The target is a bacterial SCP2 domain-containing protein.

Target sequence: MAFKFPSDEWVKEFARQINSSKAYEESGKDWEGDWIFTVEADEAYPKTVYFFIGLYHGKVTDSAMIESEDAREAQYFMRGSFTTWRKTIEGKLDPIQGLMTRKFKLKGNLMKVLRYPRSAKELVNCVVRVPTEFPS

Starting minibinder: MSREEIRELAREFLREAVRLYREVRASPGGSDAERGPRLEEARIYFEWGLMLLDLLLEEEEEEARRRRRRR

The two are predicted to dock like this:
């Protein structure tokens, strides 16, 4: 069964993958901070979409497709084009590399994020495990 | 990020990798539960540092090719 990206069902399956990961539970056990991810429209997908993911002590507390950056409070905001997100979900672009080459932009405490390297790696493992269907 | 910012971050990643490696080596009697994660973190910081250095080298090589073409 595949989940259409971007959609509410997709982000909920991503959250399920995170919550089933013992590696993330351990590596993120001290993490506190909620995220809004923005999938910016581009030639491959004409709509901008926002996801909220709450992360607390190694677990996802909430996950939803939301209507805007202002719909929920968050401490971290990461945005990139649909094509950039697709490459990341396919395991073809490391998010740290994406930030350094300006394919992603982050608003939030980057230095704190970089202190959780095992969590960063495991979140990528989790997203790659989501059975994902892309438009076209 | 500017070239200098990327260079400084690469340095910080590689310093952290070496720091973690030294901590593990200095405590050979430490538990596997403590040493394993620290070694994994060291490896990831090393990878991130190398990734940034590779990015810098690619930019320098591209600039050198552009300068030669002006001739």
């Amino acid at each position: 069964m595949a989940f259409k990206f971007p959609s509410d069902e997709w982000v909920k399956e991503f959250a399920r993958q995170i919550n089933s990961s013992k590696a993330y539970e351990e590596s993120g056990k001290d993490w506190e901070g909620d995220w809004i991810f923005t999938v910016e429209a581009d030639e491959a997908y004409p709509k901008t979409v926002y996801f909220f993911i709450g992360l607390y002590h190694g677990k996802v507390t909430d996950s939803a497709m939301i209507e805007s950056e202002d719909a929920r409070e968050a401490q971290y905001f990461m945005r990139g084009s649909f094509t950039t997100w697709r490459k990341t979900i396919e395991g073809k672009l490391d998010p740290i590399q994406g930030l350094m080459t300006r394919k992603f932009k982050l608003k939030g405490n980057l230095m704190k994020v970089l202190r959780y390297p095992r969590s960063a790696k495991e979140l990528v493992n989790c997203v790659v495990r989501v059975p994902t269907e892309f438009p076209s | 990020m500017s070239r200098e910012e990327i260079r400084e971050l690469a340095r910080e990643f590689l310093r952290e990798a070496v720091r973690l490696y030294r901590e593990v080596r200095a405590s050979p009697g430490g538990s596997d539960a403590e040493r394993g994660p620290r070694l994994e973190e060291a490896r990831i910081y090393f990878e991130w540092g190398l990734m940034l250095l590779d990015l810098l080298l690619e930019e320098e090589e591209e600039e050198a090719r552009r300068r030669r073409r002006r001739r």

All structures and binding changes here are computed predictions, not measurements.

## Variant 1: E12→K, W48→E

With E12→K and W48→E, interaction with the target is predicted to be strongly disfavoured. Binder W48, on helix 2, lies against target I96, L114, P117 and A120. Glutamate keeps only I96 and brings a negative charge near target D94. Position 12, on helix 1, grazes target M111 either way, so the lost tryptophan is the likelier cause. The starting design remains the parent.

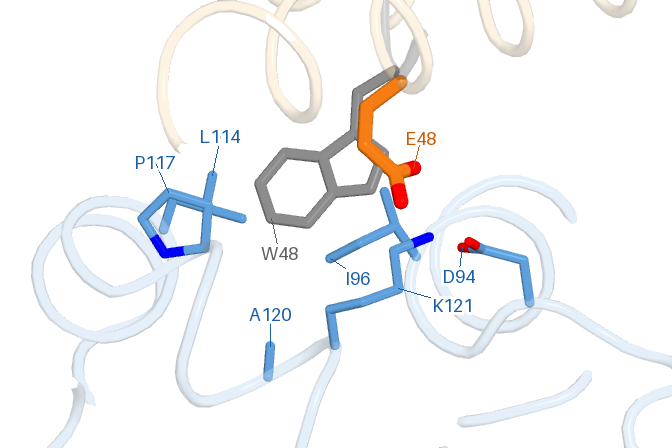
W48→E beside target D94, I96, L114, P117 and A120, with the old side chain gray, the new one orange and target residues blue. The close-ups each come from a single predicted structure, whose polar contacts are dashed; the text goes by what most predictions agree on, which may be fewer bonds.

## Variant 2: E40→W, Y45→F

The change to E40→W and Y45→F is predicted to hurt binding badly. In the parent's helix 2, E40 rests against target R118, while Y45 touches target P117 and hydrogen-bonds to the backbone of L114. Phenylalanine lacks the hydroxyl for that bond, and tryptophan adds bulk at 40. The variant cannot be placed reliably on the target, so these explanations are tentative. Neither mutation is kept.

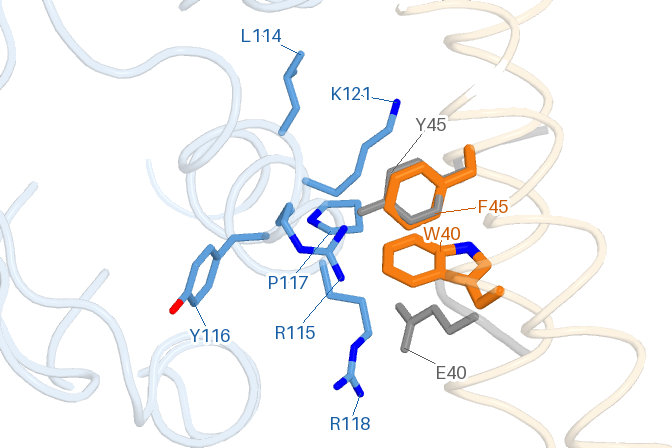
Y45→F and E40→W near target L114, P117 and R118.

## Variant 3: E47→K, M51→G

Following E47→K and M51→G, the binder is expected to bind more weakly. Binder E47 forms a salt bridge with target K121, which lysine cannot do. Binder M51 covers target I96 and Q97, whereas glycine only skims Q97 and may also loosen helix 2. Either loss could matter, and the parent stands.

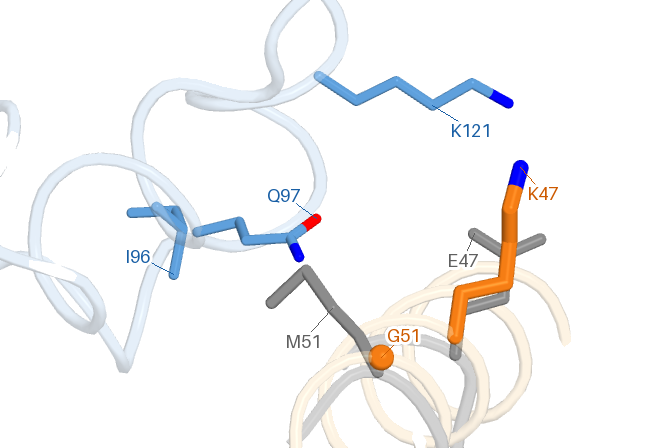
M51→G and E47→K with target I96, Q97 and K121.

## Variant 4: M1→Q, W48→V

The M1→Q, W48→V mutant looks like a big step backward in predicted binding. The parent's N-terminal M1 lies on target M100 and makes a backbone hydrogen bond to R102. Valine is hydrophobic but probably too small to span the patch under binder W48. The variant's position on the target is uncertain, so its contacts cannot confirm this. Both mutations are dropped.

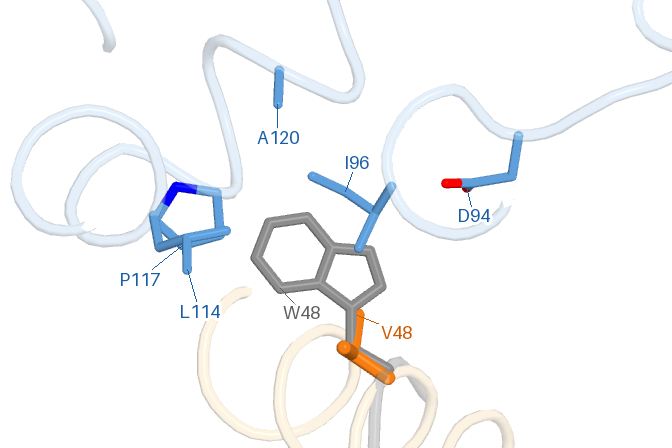
W48→V, laid onto the earlier design's pose, with target I96, L114, P117 and A120.

## Variant 5: E12→F, E41→A

What E12→F and E41→A do is boost predicted binding. Where binder E12 only grazes target M111, phenylalanine settles against both M111 and R115, and an aromatic ring suits a methionine and the flat end of an arginine. Binder A41 still touches target R118 but gives up glutamate's salt bridge to it and the contact with P117. The ring may outweigh those losses, or a small residue may fit better at 41. This variant becomes the parent.

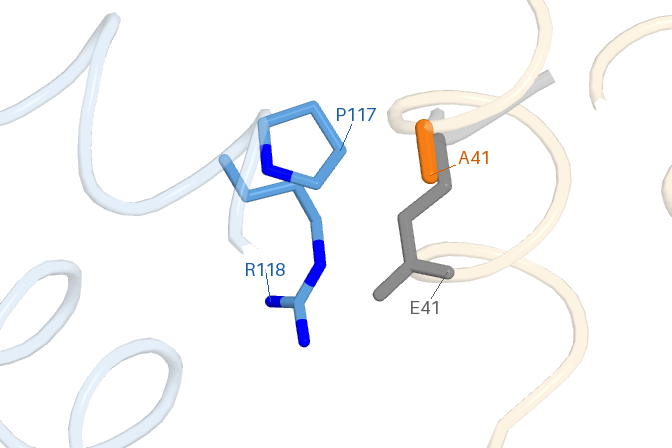
E41→A next to target P117 and R118.

## Variant 6: A41→V, W48→Y

With A41→V and W48→Y in place, modelled binding is much weaker than for the parent. Binder V41 reaches target P117 as well as R118. Binder Y48 hydrogen-bonds to target D94 and keeps I96, but loses tryptophan's contacts with P117 and A120, while binder M51 shifts from target I96 to M100. A single ring seems a poor substitute for the broad indole, though valine may contribute. The parent is unchanged.

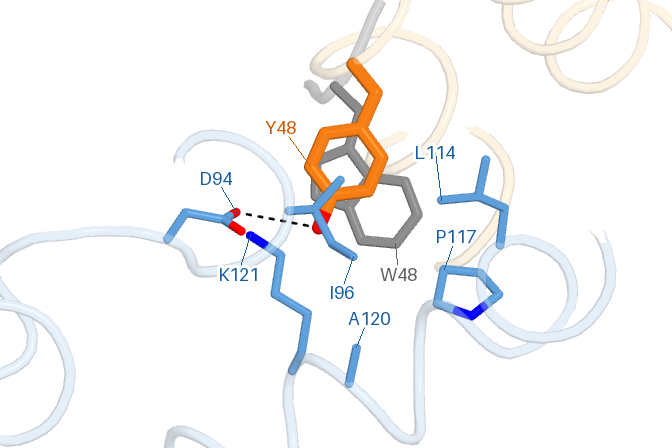
W48→Y among target D94, I96, P117 and A120.

## Variant 7: S2→E, L9→T

Under S2→E and L9→T, interaction with the target is predicted to be essentially unaffected. Binder position 2, in the N-terminal loop, goes from brushing target R102 to brushing M100 and T101 too. On helix 1, threonine keeps L9's contact with target M100 but loses L114, which suggests that this second contact is dispensable. Neither mutation is carried forward.

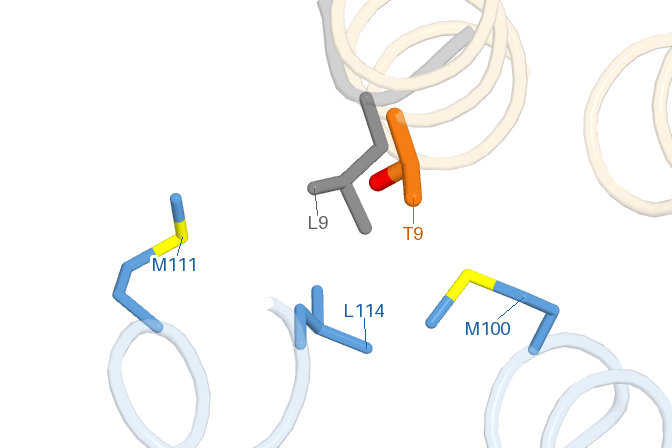
L9→T near target M100, M111 and L114.

## Variant 8: M1→A, E16→V

The M1→A and E16→V pair is about neutral for predicted binding. Binder A1 still touches target M100 and makes a backbone-to-backbone hydrogen bond with it, in place of the bond to R102. The terminus apparently does not need a long side chain. On helix 1, V16 loses glutamate's faint contact with target R115, and binder F12 also slips off R115. The parent stays.

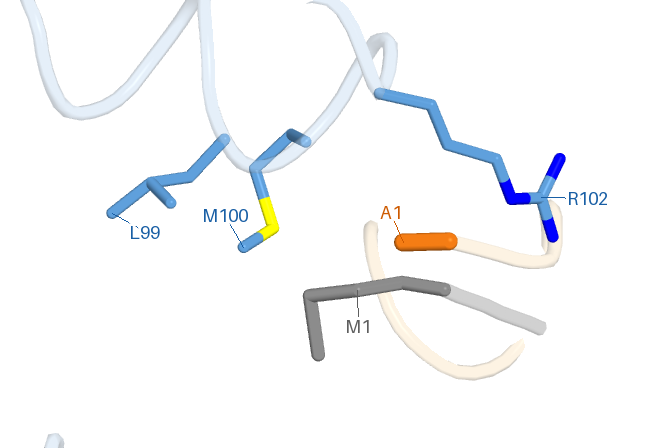
M1→A beside target L99, M100 and R102.

## Variant 9: F12→D, A41→Q

After F12→D and A41→Q, the binder is predicted to bind more weakly. The short, charged aspartate keeps neither of binder F12's contacts with target M111 and R115. Binder Q41 adds target P117 to R118, and binder W48 picks up target L114, but these gains do not compensate. The result fits a useful ring at 12, a preference for a small residue at 41, or both. The variant is set aside.

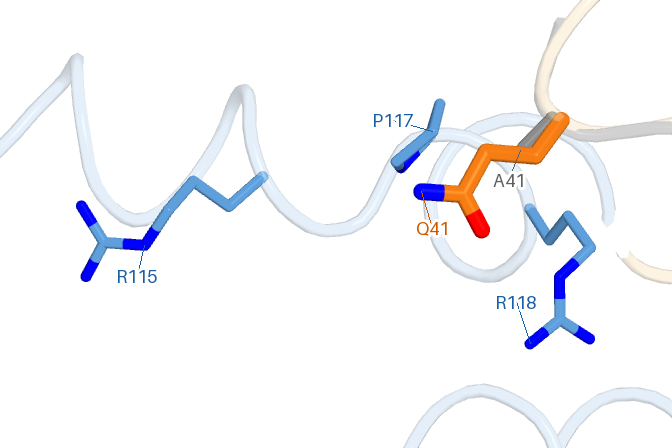
A41→Q with target R115, P117 and R118.

## Variant 10: Y45→L, E59→A

In the model, the Y45→L, E59→A mutant looks like a major step backward. Binder L45 still touches target P117 but cannot make tyrosine's hydrogen bond to the L114 backbone. Position 59, further along helix 2, has no lasting contact with the target before or after. The lost tyrosine is therefore the probable cause, and the parent is retained.

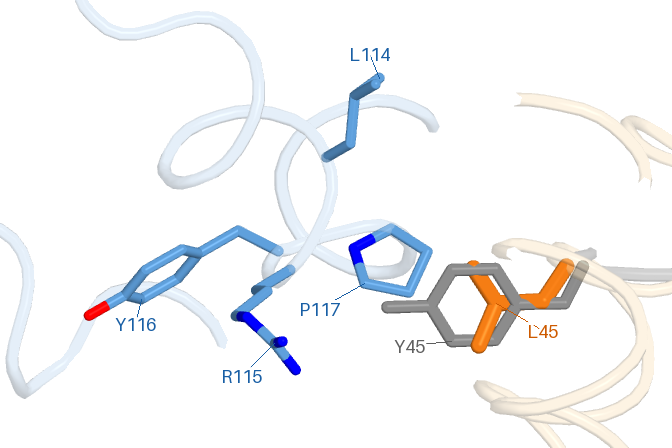
Y45→L near target L114 and P117.

## Variant 11: L9→D, F13→L

The effect of L9→D and F13→L is to reduce predicted binding sharply. In the parent's helix 1, L9 meets target M100 and L114, and F13 meets target I96 and L114. Aspartate puts a charge against this greasy surface, which may be harder to accommodate than the neutral threonine of variant 7, and leucine offers less area than phenylalanine. No dependable bound arrangement emerges to test either idea. Both mutations are discarded.

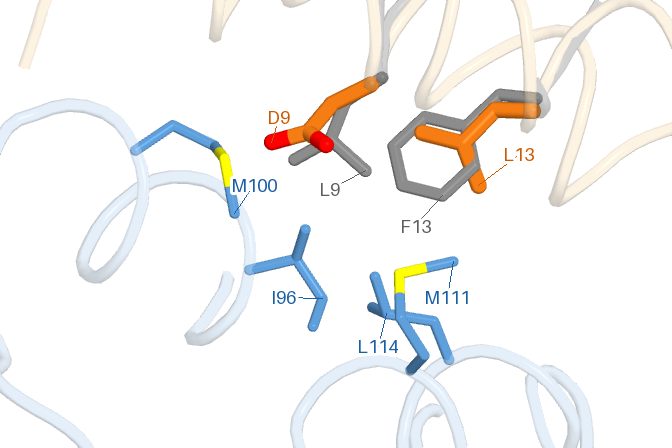
L9→D and F13→L, laid onto the earlier design's pose, with target I96, M100, M111 and L114.

## Variant 12: F12→I, Y45→F

With F12→I and Y45→F, computed binding is far weaker than for the parent. Binder I12, although hydrophobic, fails to hold target M111 and R115. Binder F45 keeps target P117 but loses the hydrogen bond to the L114 backbone. Every variant that removes this hydroxyl fares very poorly, which suggests the bond matters, although each carries a second mutation. The parent remains.

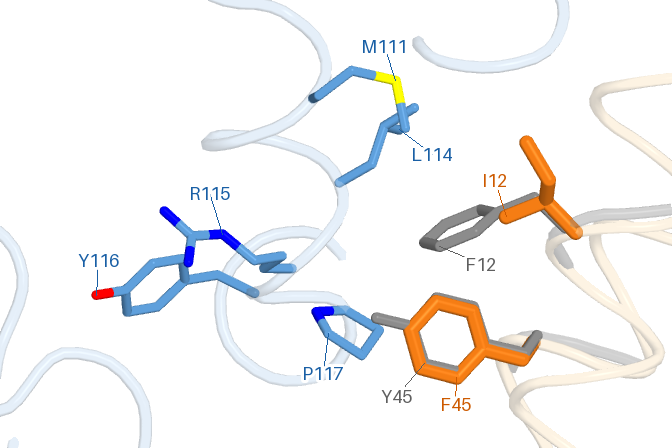
Y45→F and F12→I with target M111, L114, R115 and P117.

## Variant 13: P37→H, L52→A

Under P37→H and L52→A, interaction with the target is predicted to be favoured. Binder P37, early in helix 2, touches only target R118. Histidine keeps that contact and also reaches target E26, an acidic partner to which it hydrogen-bonds. Binder A52 touches target M100, as leucine does.

Elsewhere, binder W48 gains a hydrogen bond to target D94, binder M1 reaches target L99, and binder L55 reaches target M100, while binder M51 leaves target I96 and Q97. The benefit could come from the histidine, from the smaller alanine letting the helix resettle, or from both. This variant is the new parent.

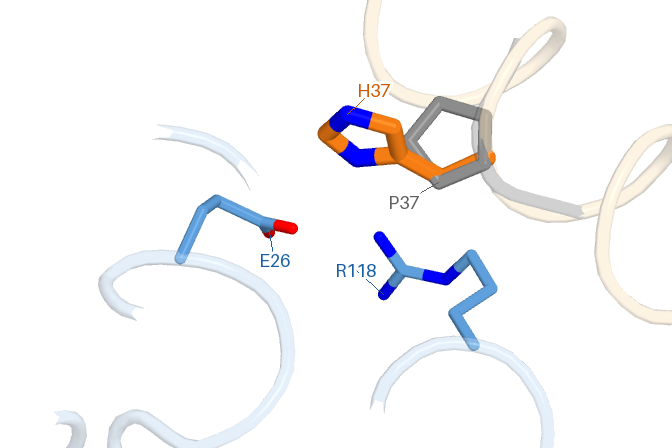
P37→H with target E26 and R118.

## Variant 14: A10→L, E47→K

Introducing A10→L and E47→K is roughly neutral for modelled binding. Binder position 10 stays clear of the target. In this parent, E47 sits near the like-charged target D94 instead of pairing with K121, so lysine, which finds no stable partner, has no salt bridge to lose. That, or the retained M51, may explain the difference from variant 3. Among other shifts, binder W48 gains target L114 and binder F13 loses target I96. The mutations are not kept.

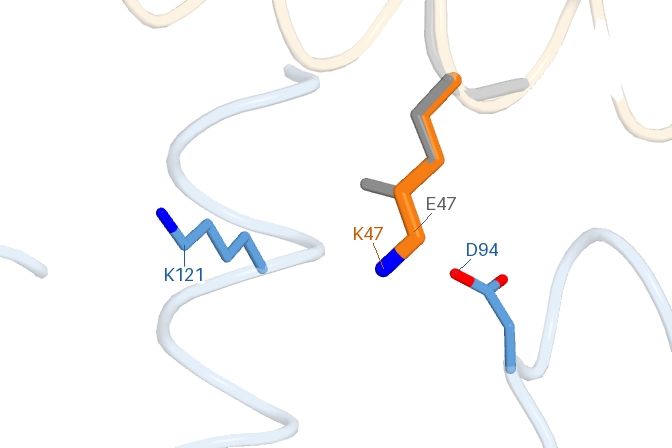
E47→K with target D94 and K121.

## Variant 15: S2→N, D32→A

Following S2→N and D32→A, the binder is expected to bind about as strongly as before. Asparagine, like serine at binder position 2, only skims target R102, and position 32 on helix 2 stays off the target. Binder M51 gains target Q97 and M100 without evident benefit. The parent carries on.

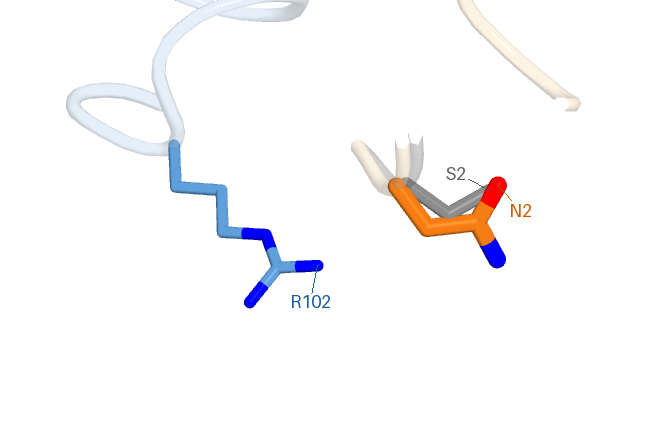
S2→N near target R102.

## Variant 16: A41→L, I44→S

The A41→L, I44→S mutant looks like a step backward for predicted binding. Binder I44 lies across target P117, R118 and K121, but the small, polar serine keeps only P117. Binder L41 presses on target P117 and R118, which alanine merely brushes in this parent. Binder H37 trades its hydrogen bond to target E26 for one to R118, and binder M1 loses its bond to target R102. Lost coverage at 44 and crowding at 41 are both plausible causes. Neither mutation is kept.

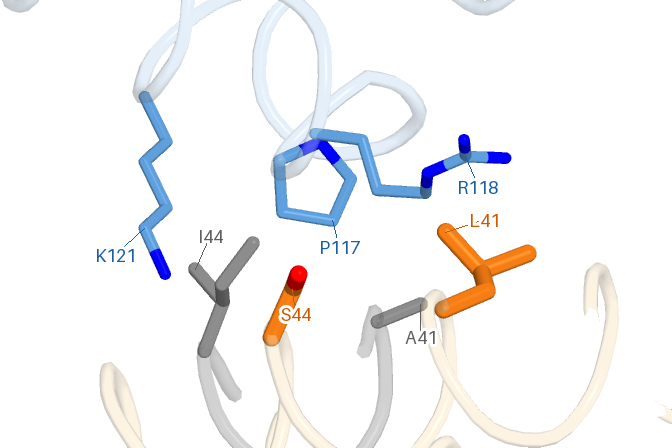
I44→S and A41→L against target P117, R118 and K121.

## What the target wants

The best design is variant 13, which carries E12→F, P37→H, E41→A and L52→A. It is predicted to bind much better than the starting design, with a confidently modelled interface.

Final sequence: MSREEIRELARFFLREAVRLYREVRASPGGSDAERGHRLEAARIYFEWGLMALDLLLEEEEEEARRRRRRR

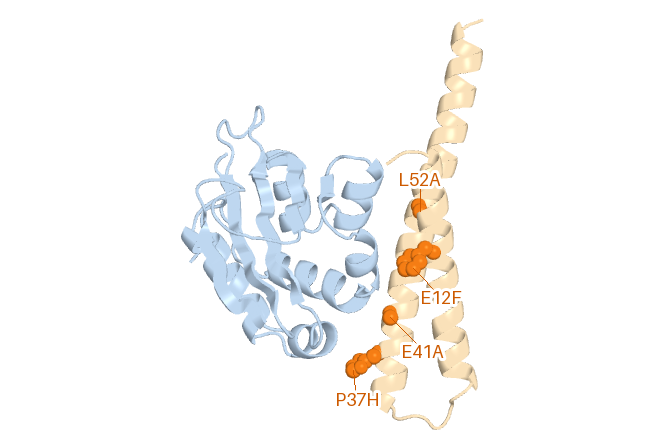
The whole final complex, with the target pale blue, the binder pale orange and side chains that differ from the start as orange spheres.

The predictions favor an aromatic core on helix 2, with binder W48 covering target I96, P117 and A120, and binder Y45 hydrogen-bonding to the target L114 backbone. Every variant replacing either is predicted to bind far more weakly. Around them, the favored design has hydrophobic side chains at binder F13, facing target I96 and L114, and at binder I44, facing target P117, R118 and K121. Binder L9, A52 and L55 gather around target M100.

At the edges, the predictions favor phenylalanine at binder 12 against target M111 and R115, histidine at 37 reaching target E26, and alanine at 41 and 52. Mutations come in pairs throughout, so these individual preferences are inferences. Binder positions 1, 2, 10, 16 and 32 appear tolerant of the substitutions tried, as does 47 in the final design.

The predictions argue against placing acidic residues on the hydrophobic patch at binder 9 or 48, removing the hydroxyl at 45, and shrinking 44 or 48. Enlarging A41 adds contact, but never yields a variant with better predicted binding.